# Substitutions in a minibinder against a ferritin-like diiron protein

Our target is a ferritin-like diiron domain-containing protein from Actinomycetota.

Target sequence: MSDDDKMDVEEVLRLLGRALPLQMRSAVLYTWAAGATTGVEYQAVGNKLEGFGNEELDDARRLVEKVVALGGDPTTSVATFDPIESGPAGFSRIIELEEEAAAALHAVIPASGQEPRSEALEHLMEHILMRKHEQIDFLQRVLRGS

Starting minibinder: SENLEKIKEKIKLLKQELELVKSGEIDTEEGIELYIAILFKAEKLAKALEPYIEGDNEEKINKMTLEEFIDYLEEIVANQ

Backbone model:
Amino acid sequence: MSDDDKMDVEEVLRLLGRALPLQMRSAVLYTWAAGATTGVEYQAVGNKLEGFGNEELDDARRLVEKVVALGGDPTTSVATFDPIESGPAGFSRIIELEEEAAAALHAVIPASGQEPRSEALEHLMEHILMRKHEQIDFLQRVLRGS
Amino acid sequence: SENLEKIKEKIKLLKQELELVKSGEIDTEEGIELYIAILFKAEKLAKALEPYIEGDNEEKINKMTLEEFIDYLEEIVANQ
Repeated sequence: MSDDDKMDVEEVLRLLGRALPLQMRSAVLYTWAAGATTGVEYQAVGNKLEGFGNEELDDARRLVEKVVALGGDPTTSVATFDPIESGPAGFSRIIELEEEAAAALHAVIPASGQEPRSEALEHLMEHILMRKHEQIDFLQRVLRGS
Repeated sequence: SENLEKIKEKIKLLKQELELVKSGEIDTEEGIELYIAILFKAEKLAKALEPYIEGDNEEKINKMTLEEFIDYLEEIVANQ
């Protein structure tokens, strides 16, 4: 196995250290926004956002597990965010924050290398990215239709 | 006025869209998306109707269903 095929473990752990606080923020911001939702028939919006929050929390746990499996110390940091407005402006802000988180996760893939554990790491990144983009697509379709 | 007539037309369209969602003709996920979009549109119309709404009805409005809310907006327009 050539050196070019090996996972750059130090770089992966550095990049995951940047992504993990943003992934934790994803779970927190959706949960916060679900609880802060008010207005007419708030249960429909709140239920959907709560569901997204649960998905992001499960994926945050998977990131922590991966950091530990690679021999790293997972950070306890959670990225901050300002209160999310109700309605379309709130959806737009969530999309911006989730795109930032997605970019940080995507940045991990080039450092993974081409060994068997590299495929597992890449698969995890793609799984989390797919879920985030499904959530982003949902929010965008609502905004486009409103 | 012309602004109120446009709002009245938009309310009629929202009622039609809500009936479609309630009929179950749209896929479950698509139905949820449309329902929330109708809600956002209704809230936008309520903001446009703010000058015609007497007092602060926020607590009452927060307890309404979407159908009740759209009917409320229709009543506001009809009383002008």

Every structure and effect here is predicted, and none rests on a binding measurement.

## Trial 1: E29S/I61T/N62R

We begin with E29S/I61T/N62R, which scores far below the starting design. The original residues sit at the rim of the interface: binder E29 grazes target F138 and R141, while binder I61 and N62, on helix 3, brush target V40. The variant has no reliable bound pose, and such light contacts don't explain why.

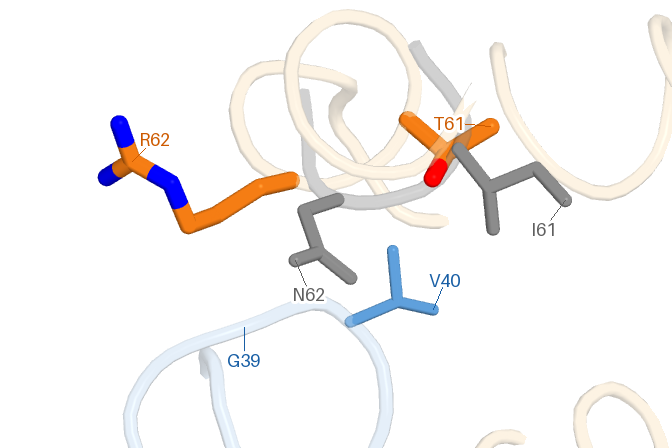
N62R and I61T near target G39 and V40, with old side chains gray, new ones orange and target residues blue. Throughout, dashed lines are the polar contacts of just the one model drawn; the discussion ignores those that don't recur across predictions.

## Trial 2: E33Y

E33Y is strongly disfavored by the calculation. The glutamate, on binder helix 2, lies against target F138, R141 and V142 and forms a salt bridge with the arginine. With tyrosine, no convincing complex emerges, perhaps because nothing in this variant makes up for the lost charge pair.

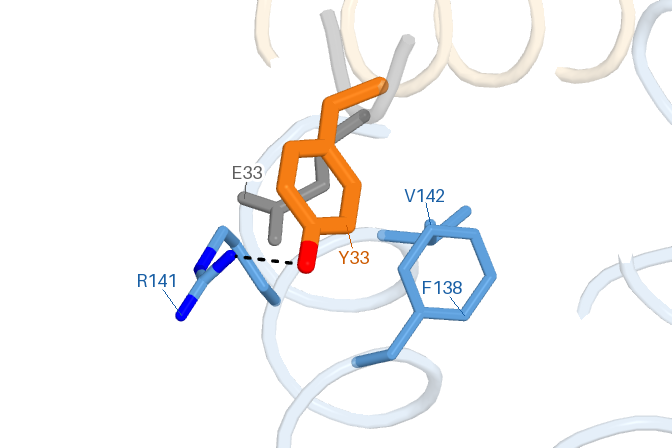
E33Y with target F138, R141 and V142.

## Trial 3: E33G/A37V/F40A

E33G/A37V/F40A is predicted to be very damaging. It removes that salt bridge, adds bulk beside target G145 and S146, and deletes a ring resting on target G87, P88, F91, V142 and S146. The binder's placement becomes uncertain, and any of the three could be responsible.

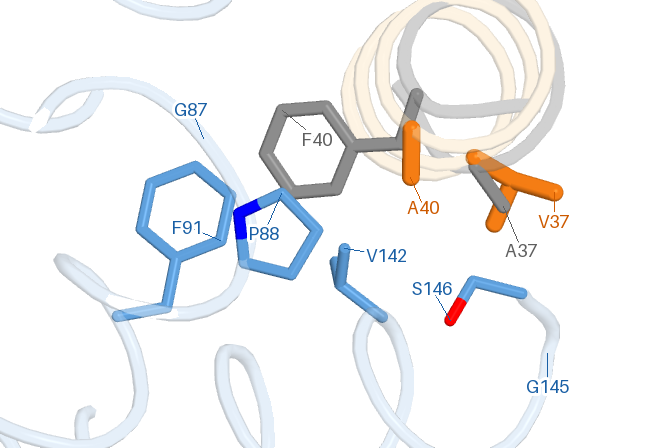
F40A and A37V with target G87, P88, F91, V142, G145 and S146.

## Trial 4: I61F

I61F underperforms the starting design in silico. The isoleucine only skims target V40, and the larger aromatic residue yields no dependable pose, so the contacts leave the cause open.

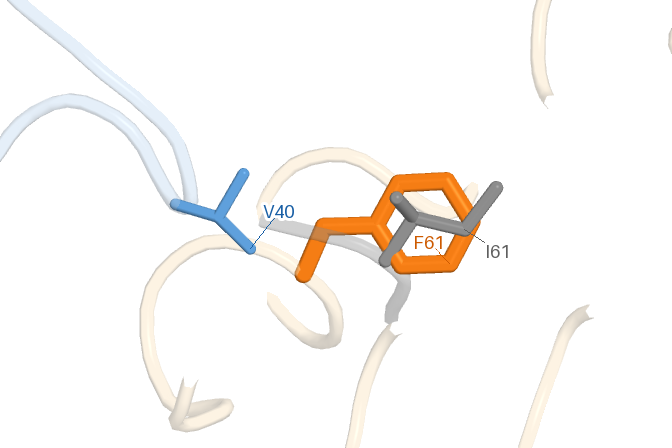
I61F beside target V40.

## Trial 5: E33I/I36T/A37D

E33I/I36T/A37D is predicted to impair binding severely. Binder I36 sits in a hydrophobic patch made of target V45, F91, F138 and V142, which a smaller, more polar threonine plausibly suits less well. But we also lose the salt bridge and add a charge near target G145, with no trustworthy pose to inspect.

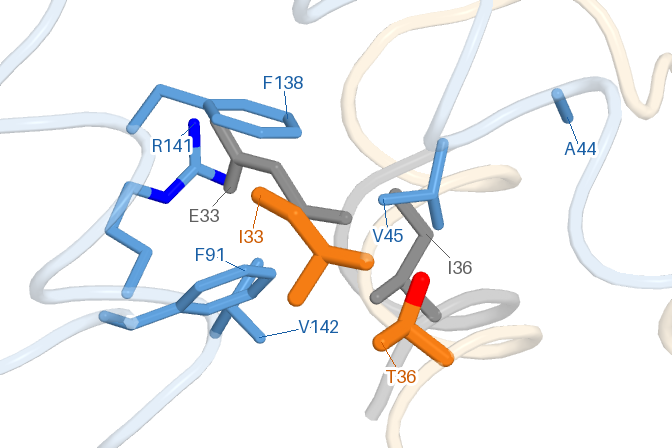
I36T and E33I with target A44, V45, F91, F138, R141 and V142.

## Trial 6: F40Y

F40Y scores far below the starting design. It adds just a hydroxyl to the ring beside target P88, F91 and V142, yet the binder can no longer be placed with confidence. A buried hydroxyl needs a hydrogen-bond partner, and in this background it may lack one.

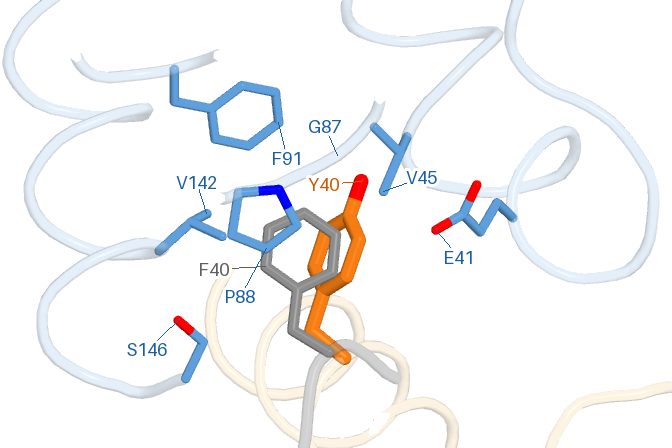
F40Y amid target E41, V45, G87, P88, F91, V142 and S146.

## Trial 7: Y35F/I36V/E43D

The calculation heavily disfavors Y35F/I36V/E43D. These look conservative, but binder Y35 loses the hydroxyl available for its hydrogen bond to target E41, binder I36 shrinks over the hydrophobic patch, and binder E43 shortens near target V40. No clear pose results, and we can't separate the effects.

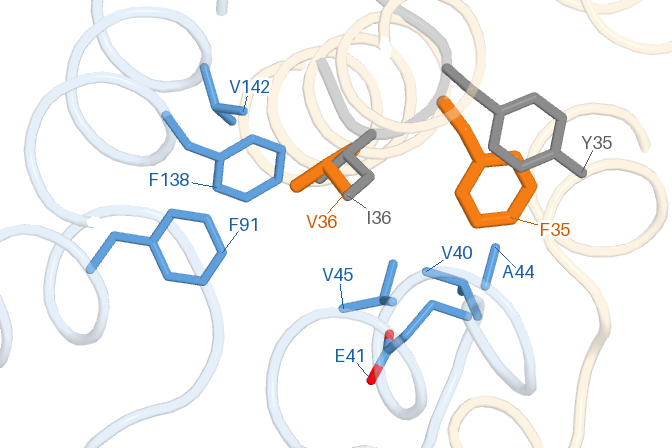
I36V and Y35F with target V40, E41, A44, V45, F91, F138 and V142.

## Trial 8: E33L/E43A/I61R

E33L/E43A/I61R underperforms badly in silico, so the starting design remains the running best. Leucine cannot form the salt bridge with target R141, and the other substitutions alter faint contacts with target V40. Without a credible complex, their shares in the loss are unknown.

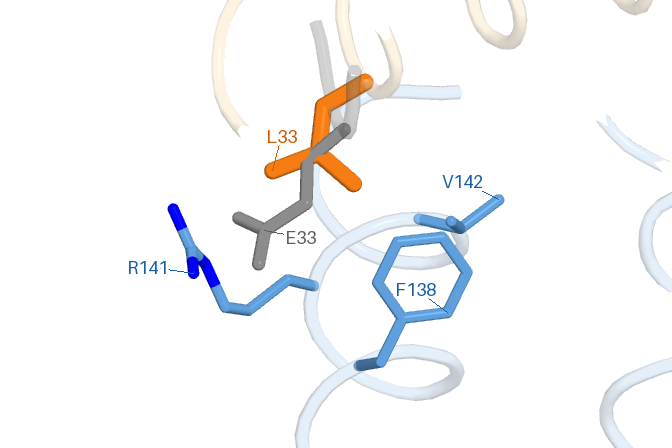
E33L with target F138, R141 and V142.

## Trial 9: I32E/E33Y/F40Y

I32E/E33Y/F40Y outperforms the starting design in silico and becomes the running best. The binder shifts on the target. Its I32 touched target F138, whereas the new glutamate has no steady partner. Binder Y33 covers target F138, R141 and V142 without the old salt bridge. Binder Y40 now hydrogen-bonds to target E41 and rests against target V45, P88 and V142.

The shift has costs: binder K41 loses its hydrogen bond to the backbone of target G145, and binder E43 comes close to the like-charged target E41.

Remember that each tyrosine alone is strongly disfavored. The combination may permit a pose that suits both, though we can't tell whether that needs I32E or just the two tyrosines together.

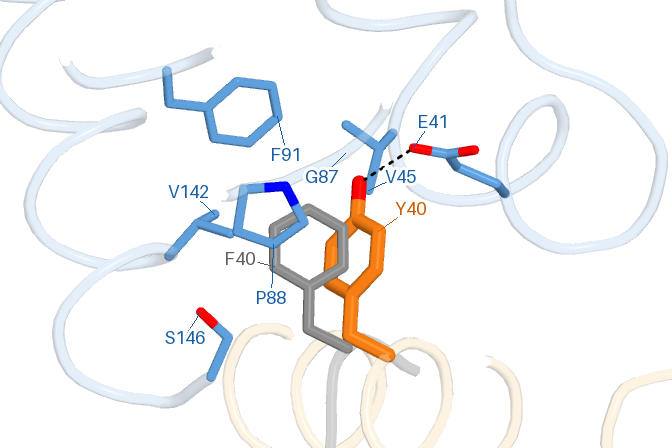
F40Y with target E41, V45, G87, P88, F91, V142 and S146.

## Trial 10: L4D/E43A/L66A

L4D/E43A/L66A scores far below the new running best. Removing the binder's charge near target E41 ought to help, but L66A strips away a helix 4 contact with target V40. L4D, at a position with no steady target contact, might destabilize helix 1. With the pose unresolved, both explanations are guesses.

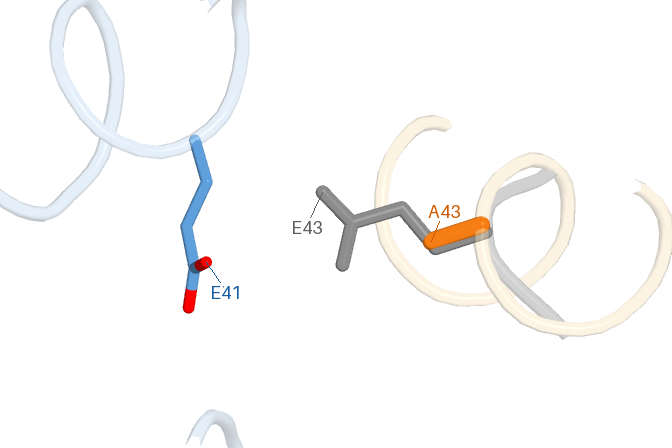
E43A near target E41, with the variant laid onto the earlier design's pose.

## Trial 11: I36M

I36M is predicted to be highly damaging. The isoleucine fits against target V45, F138 and V142, and methionine gives no reliable complex. Both are hydrophobic, so this patch seems to prefer the compact, branched shape to a long, flexible chain.

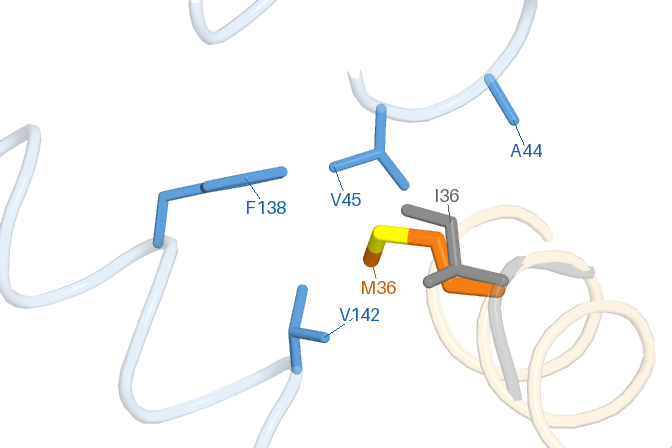
I36M overlaid on the earlier design's pose, with target A44, V45, F138 and V142.

## Trial 12: E43L

E43L is predicted to improve binding, and we carry it forward. The binder's glutamate sat near target E41, whereas leucine settles against target V40. The likely gain is that repulsion gives way to hydrophobic contact. Binder F69 also meets target V40, and the backbone of binder M64 hydrogen-bonds to target Q43.

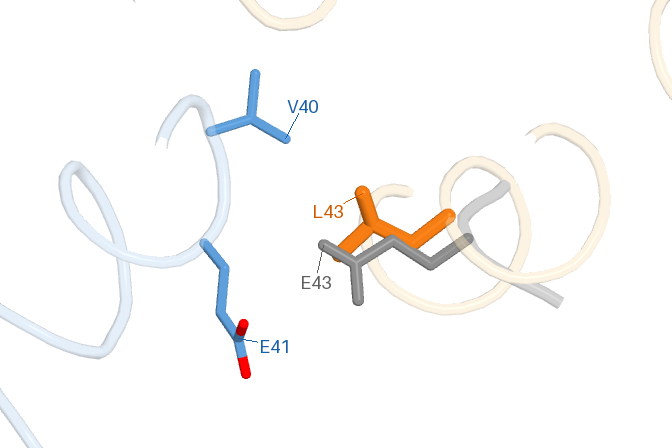
E43L beside target V40 and E41.

## Trial 13: L66V

L66V is strongly disfavored by the calculation. Leucine presses on target V40, while the shorter valine only grazes target V40 and A44, suggesting that reach matters. Some contacts form elsewhere, but binder L43 leaves target V40 and binder E29 loses a salt bridge with target R141.

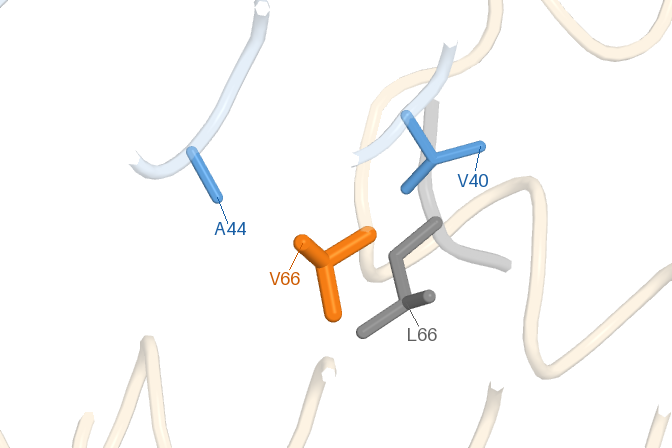
L66V with target V40 and A44.

## Trial 14: A37I

A37I scores far below the running best. Alanine scarcely reaches target G145, and isoleucine makes fuller contact. However, binder E29 loses its salt bridge with target R141, and binder L66 comes off target V40. The extra bulk may lever the binder away from more valuable contacts.

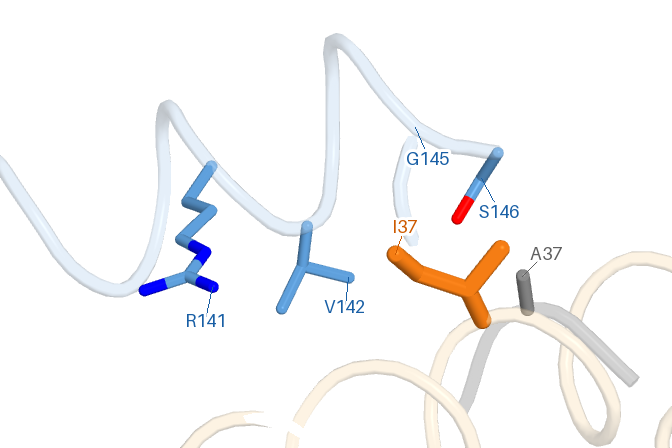
A37I with target R141, V142, G145 and S146.

## Trial 15: L39V

L39V is favored by the calculation and joins the running best. The leucine lay against the charged target E41, while valine lies against target V40. That hydrophobic partner is probably the better match for a nonpolar side chain.

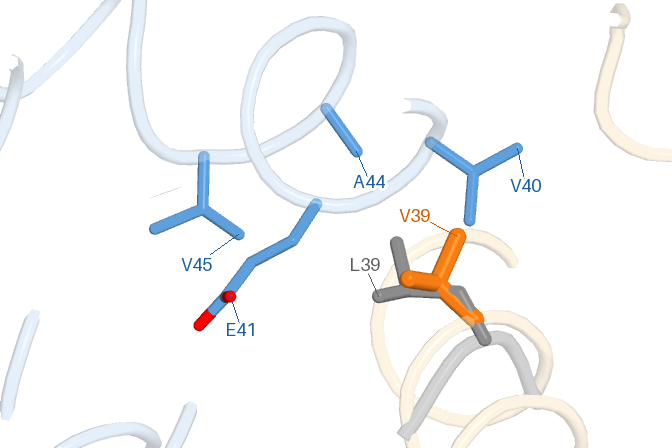
L39V with target V40, E41, A44 and V45.

## Trial 16: Y40D

Y40D is predicted to impair binding sharply. Tyrosine offers a hydrogen bond to target E41 and a ring for target V45, P88 and V142. Aspartate lacks the ring and could repel the glutamate, which may be why no convincing pose remains.

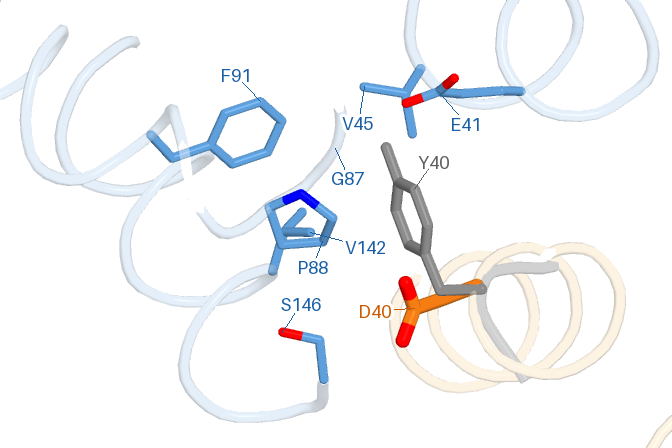
Y40D laid onto the earlier design's pose, near target residues including E41, V45, P88 and V142.

## Trial 17: Y33V/L43R/F69Q

Y33V/L43R/F69Q underperforms the running best by a wide margin in silico. Binder V33 keeps the tyrosine's partners, and binder R43 gains a salt bridge with target E41 and a hydrogen bond to target Y42. But the pose moves: binder positions 39, 43 and 69 all lose their hold on target V40, and binder Y40 parts from target E41. The new polar bonds apparently don't compensate, though we can't blame any one substitution.

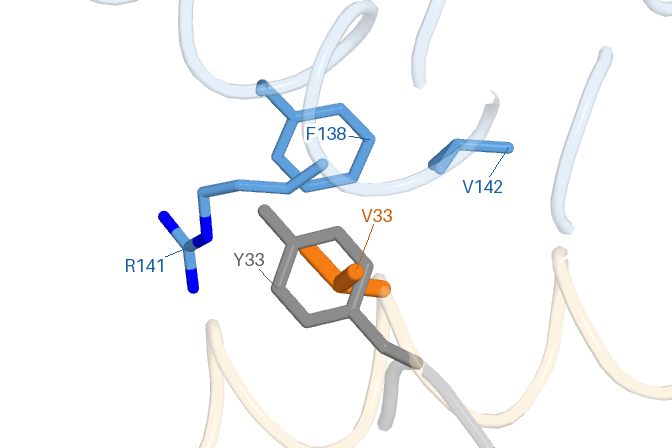
Y33V with target F138, R141 and V142.

## Trial 18: M64Y

M64Y is predicted to be tolerated, scoring about level with the running best, and is not carried forward. This binder loop residue hydrogen-bonds to target Q43 through its backbone both before and after, which probably explains why the swap matters little.

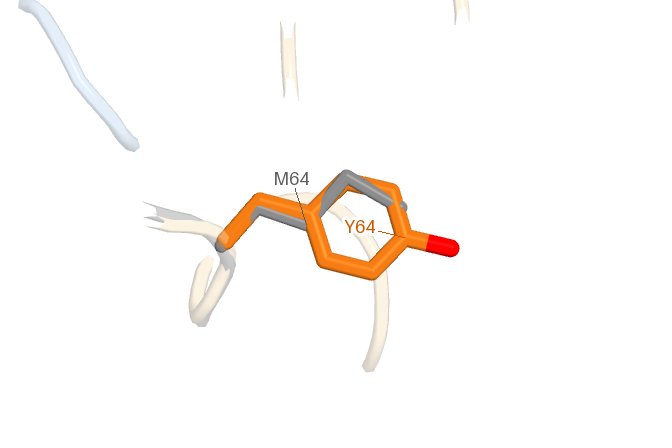
M64Y, with no target residue close enough to be drawn.

## I32E/E33Y/L39V/F40Y/E43L

The overall best design carries I32E/E33Y/L39V/F40Y/E43L. It scores far above the start, and its interface is predicted with confidence.

Final sequence: SENLEKIKEKIKLLKQELELVKSGEIDTEEGEYLYIAIVYKALKLAKALEPYIEGDNEEKINKMTLEEFIDYLEEIVANQ

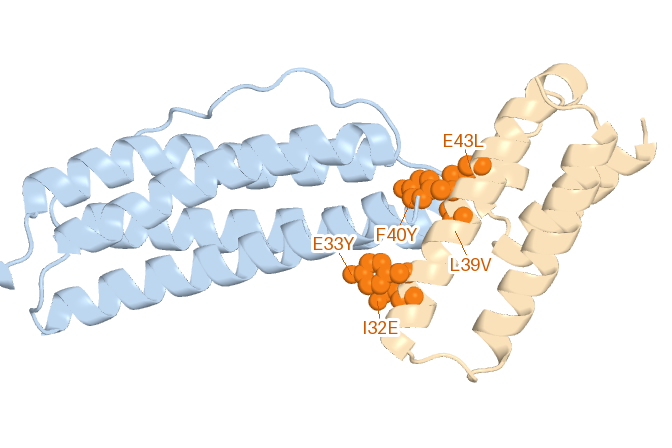
The whole final complex, with the target pale blue, the binder pale orange and the side chains that differ from the start as orange spheres.

So what does this target want? The predictions favor a largely hydrophobic face on binder helix 2. Y33 and I36 of the binder cover target F138 and V142, with isoleucine preferred to methionine at 36. Binder Y40 combines ring contacts with a hydrogen bond to target E41. The two tyrosines are favored when introduced together with I32E, and neither is favored alone.

Around target V40, the predictions favor a nonpolar cluster from the binder: valine at 39, leucine at 43 and 66, and phenylalanine at 69. At the edges of the final model, binder E29 and E32 form salt bridges with target R141 and K48 respectively, although no trial isolates their value. The backbones of binder N62 and M64 hydrogen-bond to target Q43.

The predictions argue against acidic residues at binder positions 40 and 43 near target E41, extra bulk at 37, and a shorter side chain at 66. They also disfavor variants that gain a new contact while loosening the cluster around target V40.